# Reading side-chain changes at an antibody interface

The starting design is an antibody Fv that sits against a helical stretch and a neighbouring strand of its target, the uncharacterized 11.0 kDa protein from the thcB-thcC intergenic region of Rhodococcus erythropolis. Every structure and binding outcome here is computed, not measured.

Target sequence: MYRVTIVYNHPADPAAFDEHYSSKHVPLVQQIPSVKRFAAGKCDSLDGNPPSAYALAQLYFESKAEAGQAFASPEGQNAAADVANFASGGVTMLFTDEETVLP

Starting design: VH: EVQLVQSGAEVKKPGASVKVSCKASGYTFTKYWIHWVRQAPGQGLEWIGGIIPNGGSTVYRRKFQGRVTMTADTSTSTVYMELSSLRSEDTAVYYCARPDGYIGFDVWGQGTLVTVSS VL: DVQVTQSPSSLSASVGDRVTITCRSSQSVEKDVPFNSLSWYLHKPGKAPQLLIYEISSRLSGVPDRFSGSGSGTDFTLTISSLQPEDFATYYCMQNYLMAFTFGQGTKVEIK

A model of the two together, with the target as the first chain:
Amino acid sequence: MYRVTIVYNHPADPAAFDEHYSSKHVPLVQQIPSVKRFAAGKCDSLDGNPPSAYALAQLYFESKAEAGQAFASPEGQNAAADVANFASGGVTMLFTDEETVLP
Amino acid sequence: EVQLVQSGAEVKKPGASVKVSCKASGYTFTKYWIHWVRQAPGQGLEWIGGIIPNGGSTVYRRKFQGRVTMTADTSTSTVYMELSSLRSEDTAVYYCARPDGYIGFDVWGQGTLVTVSS
Amino acid sequence: DVQVTQSPSSLSASVGDRVTITCRSSQSVEKDVPFNSLSWYLHKPGKAPQLLIYEISSRLSGVPDRFSGSGSGTDFTLTISSLQPEDFATYYCMQNYLMAFTFGQGTKVEIK
């Protein structure tokens, strides 16, 4: 599967981030075509230190070509445009042709 | 042919509002964002914000947040940009433009001069 | 917010000259990343802006070969290899970052 990871940096207002993400952003992402799985969560740490990022999301596609078409679509552009409304700390996007090593 | 045609020039007093229209033709109106860019006299280009007509989602440059409202009328294939609490520094030519995928703004309206003066 | 700075602010040149305009952004641009792209525009008084180069180095259909774009990271260049009379205009770079758009302040290319 082709995986897109969105890493959200620490925002200026975490409560505002959380509210907008769940109520506004998630519904926009759910309209993106060809997404096979969408999962998201806030970052934590194993050592009690603040994590290096605030939250991350994973989008799965069957192929790189399908991911590219999805992001070029109106729905993909709508979701991307909404990021500026809540992600004041910015984002990093990572792209992986994911191989399952252990089911 | 893809075209964006804007409403005519406006003269406004400080504190008023202006509403500029942008009528689209030659493509599926609801599939593309329409953005607004302005140029004040002697200044560079400045992005204001954009709207996707399907569902009416908007994005606004932070500087304009609270003063700008964008709307779309799918029955007439027209978007509107309303800028309130006008100041003299809002005097500019306002353009609507359509992005295309990853290309950028390949289609532009002809521009609308808004003059804010006493 | 993304900040984009162009250099120079203006230049004087003659027909046939090679012209180089630079663009620097506070937000790194990478070709493989959706919603993070850099483009170049031409703007003449009384006309709408015109897209020349998209995705750093791709010429829009109909743009002459004398225009080229290059760069990576935070530093980008528009080059006009042999300036023509119709090329006297103001040039802007623009970064699209997550559907938020930032123009450089512009570079005015004037006839010497």

Numbering is sequential along each chain, with no antibody scheme applied. Heavy-chain K31 rests on target P74, and heavy-chain W33 covers target Q77, N78 and A81. Heavy-chain Y102 touches target A72 and hydrogen-bonds to the G68 backbone. Light-chain F35, L98 and M99 together cover target F71, Q77, A80, A81 and V83. At the strand, light-chain V33 and P34 meet target F95, while light-chain Y97 hydrogen-bonds to the backbone of target V91.

Each mutant is compared with the parent sequence, meaning the best design so far.

## 1. Heavy-chain K31→V

For heavy-chain K31→V, predicted binding is about the same as in the parent sequence. Valine rests on target P74 just as lysine does, and heavy-chain I52 joins it there. Either side chain apparently offers enough hydrocarbon for the proline ring. The parent sequence keeps lysine.

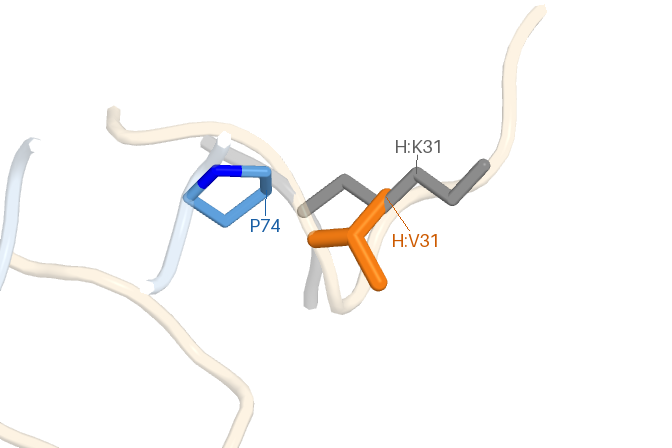
Heavy-chain K31→V beside target P74, with the old side chain gray, the new one orange and target residues blue. In every panel, a dashed line is a polar contact in that particular model; some don't hold up in repeat predictions, and the text doesn't count them.

## 2. Heavy-chain V59→Y/G101→Y, light-chain Y97→F

With heavy-chain V59→Y/G101→Y and light-chain Y97→F, modelled recognition of the target is far poorer. In the parent sequence, heavy-chain V59 grazes target A81 and A84, and heavy-chain G101 grazes target Q77. Tyrosines may crowd these spots, and phenylalanine lacks the hydroxyl to bond with target V91. The mutant has no reliable pose, so these explanations remain guesses.

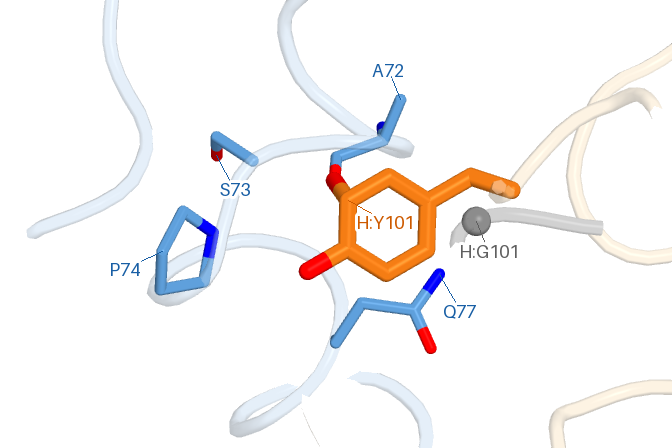
Heavy-chain G101→Y with target A72, S73, P74 and Q77.

## 3. Heavy-chain W33→L

The thing to know about heavy-chain W33→L is that it strengthens the predicted interaction. Tryptophan spans target Q77, N78 and A81, whereas leucine keeps only Q77. The contacts do not explain the gain. Leucine enters the parent sequence.

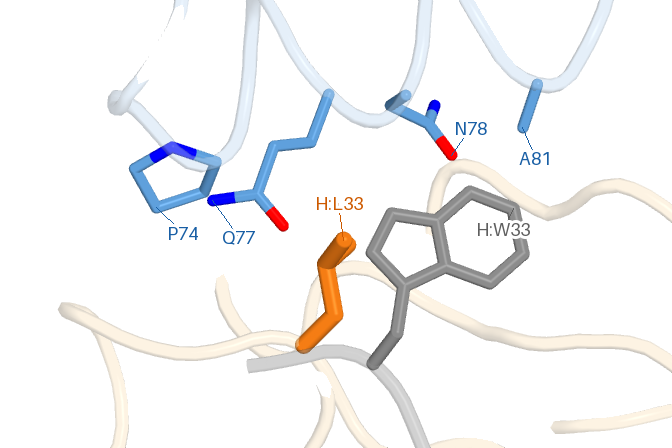
Heavy-chain W33→L with target P74, Q77, N78 and A81.

## 4. Heavy-chain D100→T

The computed verdict on heavy-chain D100→T is that it destabilizes binding. Aspartate only brushes target Q77, and threonine makes no lasting contact. New packing appears on target P74 and F71, but light-chain Y97 loses its bond to target V91. Aspartate may matter indirectly, by shaping its loop, and it stays.

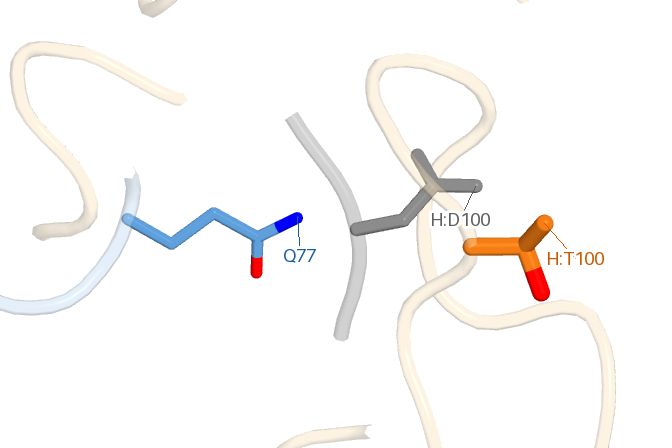
Heavy-chain D100→T with target Q77.

## 5. Heavy-chain K31→L/S57→N

Heavy-chain K31→L/S57→N is expected to weaken binding. Leucine settles on target P74, which lysine now only skims. Asparagine trades serine's faint contact with target L28 for a hydrogen bond to N78. Meanwhile, light-chain P34 gains target A72 but leaves F95. That loss may offset the local gains, though neither change can be blamed alone.

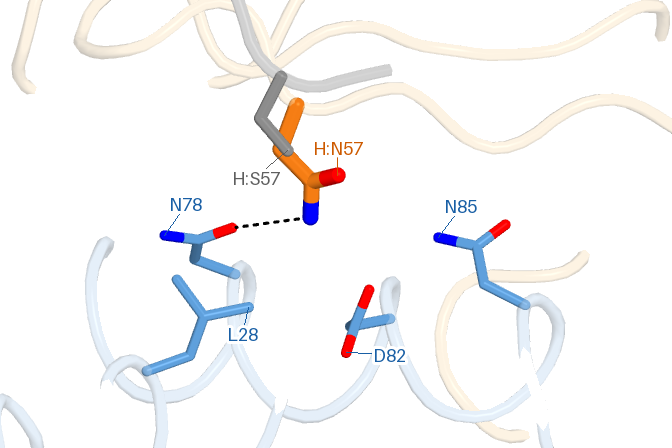
Heavy-chain S57→N with target L28, N78, D82 and N85, the old binder overlaid on the new pose.

## 6. Heavy-chain D100→Y, light-chain M99→T/A100→T

For heavy-chain D100→Y with light-chain M99→T/A100→T, predicted binding is greatly weakened. Of the original residues, only methionine has substantial contacts, on target Q77 and A81. Shortening it while enlarging the other two could spoil the fit, but the mutant cannot be placed well enough to tell.

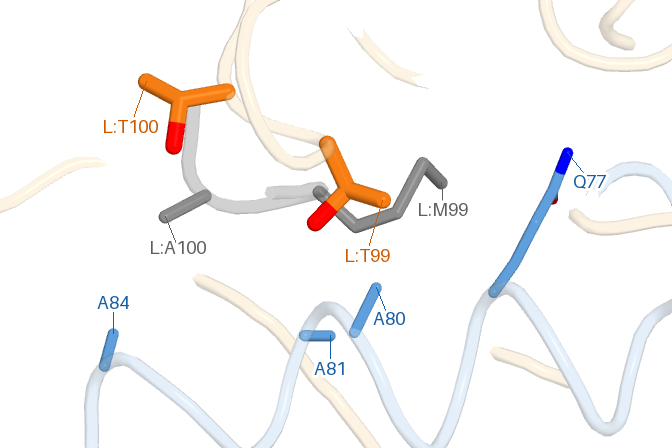
Light-chain M99→T/A100→T with target Q77, A80, A81 and A84.

## 7. Heavy-chain S57→F, light-chain L98→Y

In the mutant carrying heavy-chain S57→F and light-chain L98→Y, predicted recognition is poorer. Phenylalanine lies against target L28, which serine hardly reaches. Tyrosine keeps leucine's contact with target V83 and adds A80, V91 and M93. These gains leave the decline unexplained: touching more of the target need not mean fitting it better.

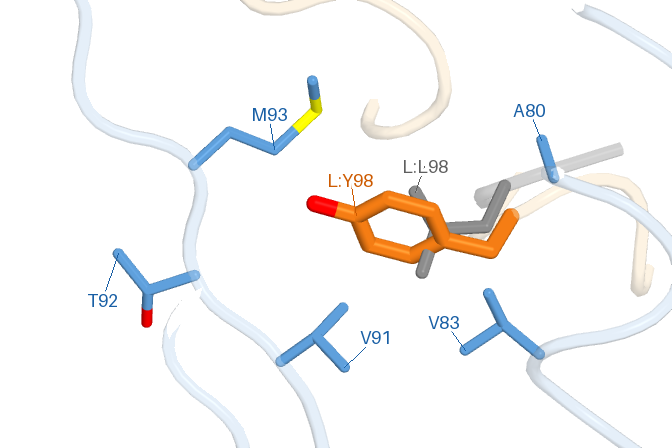
Light-chain L98→Y with target A80, V83, V91, T92 and M93.

## 8. Light-chain M99→G

The point about light-chain M99→G is that it probably weakens the modelled interaction. Methionine presses against target Q77 and A81, which glycine scarcely reaches. Heavy-chain L33 picks up target P74 and N78, and heavy-chain W47 picks up target A81, perhaps without making up for the missing side chain. Methionine stays.

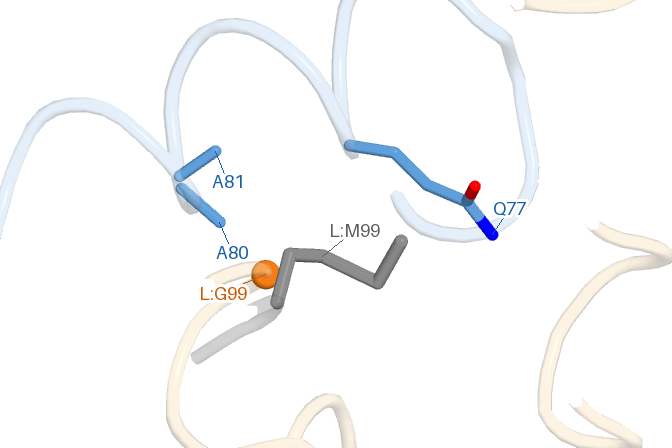
Light-chain M99→G with target Q77, A80 and A81.

## 9. Heavy-chain L33→W/I52→N/S57→T

The verdict on heavy-chain L33→W/I52→N/S57→T is a predicted stabilization of binding. The restored tryptophan extends leucine's contact with target Q77 to P74, N78 and A81. Asparagine hydrogen-bonds to target N78, where isoleucine only packs. Threonine also leans on N78, whereas serine grazes target L28.

Pairing one amide with another and packing around them plausibly suits this polar spot, although no single change can take the credit. All three enter the parent sequence.

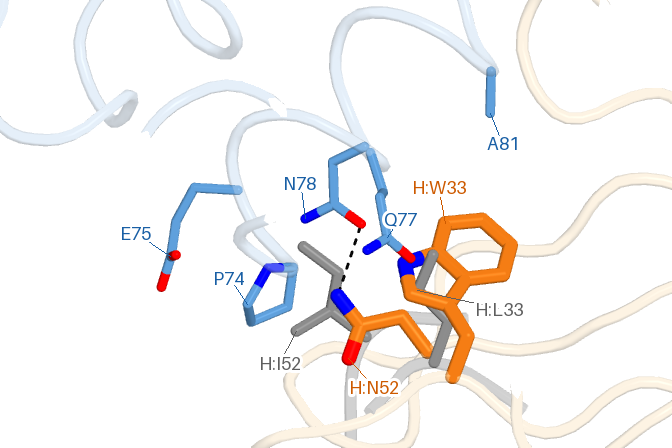
Heavy-chain L33→W/I52→N with target P74, E75, Q77, N78 and A81.

## 10. Heavy-chain W33→Y, light-chain F35→L

Heavy-chain W33→Y with light-chain F35→L is expected to weaken binding. Tyrosine keeps target Q77 and hydrogen-bonds to N78, but gives up P74 and A81. Leucine retains phenylalanine's contacts with target F71 and A80 while dropping G76 and Q77. Thinner coverage of the helix may outweigh the packing gained elsewhere. Neither change is kept.

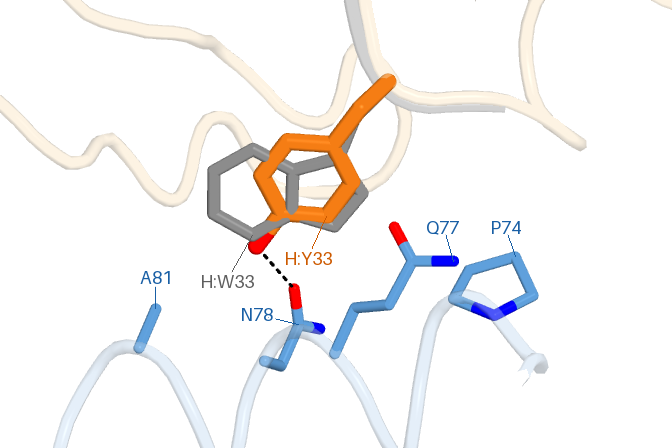
Heavy-chain W33→Y with target P74, Q77, N78 and A81.

## 11. Heavy-chain N52→F, light-chain D32→Q

For heavy-chain N52→F with light-chain D32→Q, computed binding falls far below that of the parent sequence. Phenylalanine touches target N78 but cannot replace asparagine's hydrogen bond, and heavy-chain W33 loses target P74 and Q77. A new salt bridge from heavy-chain K31 to target E75 does not rescue the mutant. Light-chain residue 32 has no consistent contact before or after, making the ring the likelier, though unproven, cause.

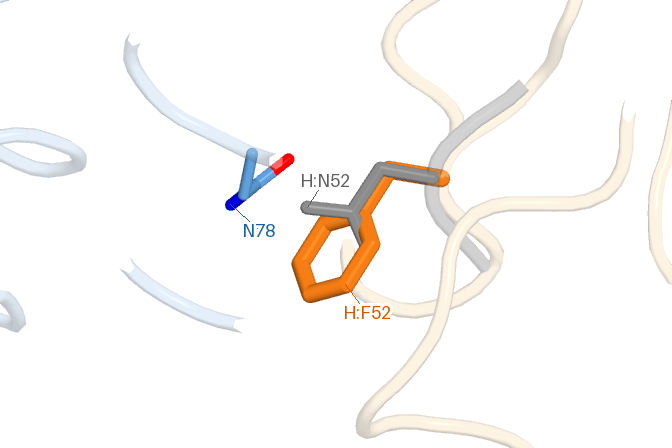
Heavy-chain N52→F with target N78, the old binder overlaid on the new pose.

## 12. Heavy-chain W33→Q/Y102→Q, light-chain Y97→I

With heavy-chain W33→Q/Y102→Q and light-chain Y97→I, modelled recognition is poorer. Heavy-chain Q33 hydrogen-bonds to target N78 but lacks tryptophan's broad packing. Replacing the tyrosines removes their bonds to the target backbone at G68 and V91. The pose shifts and heavy-chain N52 loses its bond to target N78, suggesting that the three aromatic residues collectively help seat the antibody.

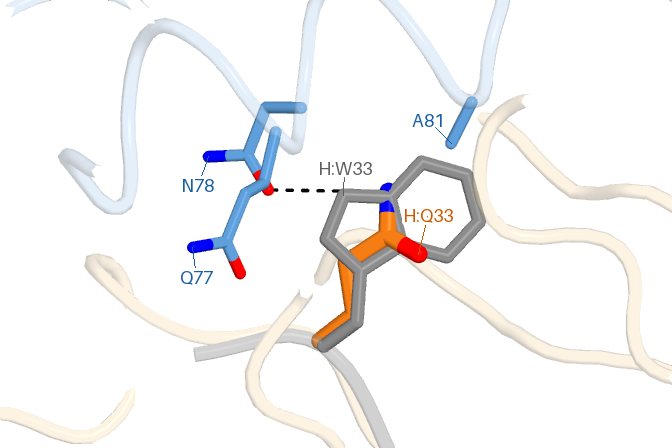
Heavy-chain W33→Q with target Q77, N78 and A81, the old binder overlaid on the new pose.

## 13. Heavy-chain G101→F, light-chain M99→L

The thing to know about heavy-chain G101→F with light-chain M99→L is that it weakens the predicted interaction. Phenylalanine covers target F71, A72 and Q77, where glycine makes little contact. Leucine keeps methionine's hold on target Q77 and A81 but misses A80. Contacts with target P74, G68 and F95 are also lost elsewhere, so the ring may make room at its neighbours' expense.

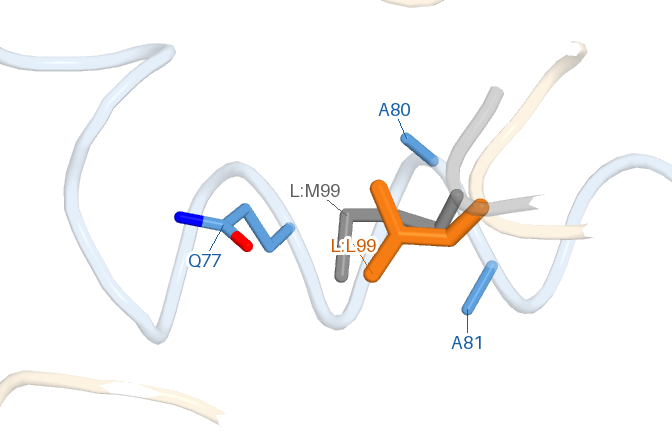
Light-chain M99→L with target Q77, A80 and A81.

## 14. Heavy-chain Y102→S, light-chain V33→W

Heavy-chain Y102→S with light-chain V33→W comes out as destabilizing for predicted binding. Tryptophan keeps valine's contact with target F95, adds V91 and M93, and hydrogen-bonds to the M93 backbone. Serine, however, loses tyrosine's bond and packing at target G68, and light-chain L98 leaves target V83. Gains on the strand seem not to repay losses on the helices.

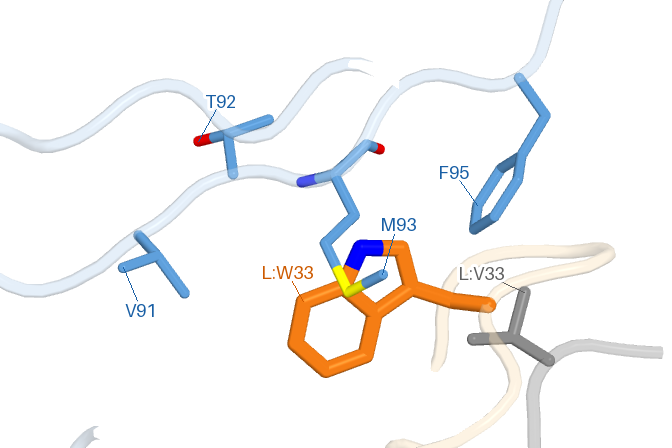
Light-chain V33→W with target V91, T92, M93 and F95.

## 15. Light-chain F35→L/M99→S

Light-chain F35→L/M99→S is expected to improve binding. Serine replaces methionine's packing on target Q77 and A80 with a hydrogen bond to the Q77 backbone, while still touching A81. Leucine again holds target F71 and A80 and releases G76 and Q77. As in mutant 10, light-chain P34 gains target G68 and A72, and heavy-chain V59 gains target A81.

The shared leucine may allow this rearrangement, but the opposite outcomes suggest that its accompanying change matters. Both changes are kept.

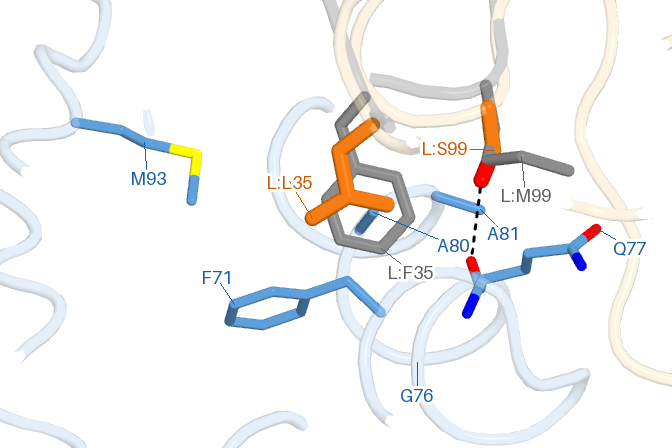
Light-chain F35→L/M99→S with target F71, G76, Q77, A80, A81 and M93.

## The resulting design

Mutant 15 is the best overall, with far better predicted binding than the start and a moderately confident modelled interface. Its net changes are heavy-chain I52→N/S57→T and light-chain F35→L/M99→S.

Final sequence: VH: EVQLVQSGAEVKKPGASVKVSCKASGYTFTKYWIHWVRQAPGQGLEWIGGINPNGGTTVYRRKFQGRVTMTADTSTSTVYMELSSLRSEDTAVYYCARPDGYIGFDVWGQGTLVTVSS VL: DVQVTQSPSSLSASVGDRVTITCRSSQSVEKDVPLNSLSWYLHKPGKAPQLLIYEISSRLSGVPDRFSGSGSGTDFTLTISSLQPEDFATYYCMQNYLSAFTFGQGTKVEIK

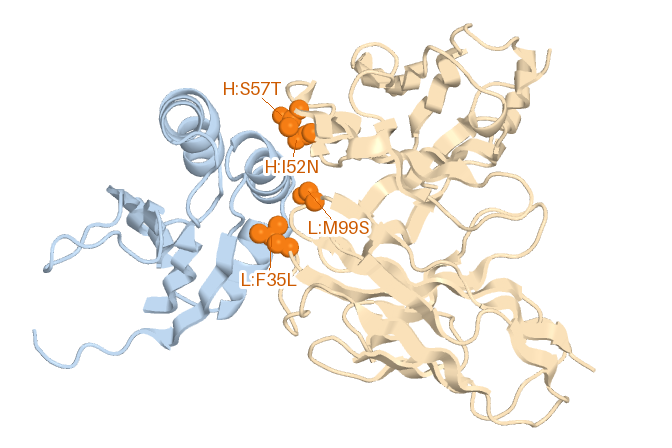
The whole final complex, with the target pale blue, the binder pale orange and side chains that differ from the start as orange spheres.

## What this target wants

The predictions favor surrounding target N78 with hydrogen-bond partners and close packing. In the final model, heavy-chain W33 and N52 bond to it while heavy-chain T57 rests against it. The tryptophan also spans target P74 to A81 and bonds to the P74 backbone. Its value seems to depend on context, since leucine fares better alongside the original heavy-chain I52 and S57.

Along the rest of the helical face, the favored design pairs a small hydroxyl side chain, light-chain S99, with the backbone of target Q77. Aliphatic light-chain P34, L35 and L98 cover target F71, A80 and V83. Heavy-chain Y102 lays its ring on target G68 and A72, and compact light-chain V33 reaches target F95.

The predictions disfavor mutants that add aromatic bulk at heavy-chain 52, 57, 59, 100 or 101, or at light-chain 33 or 98, and those that replace heavy-chain Y102, although each of these changes comes with others. Heavy-chain D100 also appears worth keeping despite its minimal contact. Above all, they argue against adding contacts at the expense of those already holding the helical face.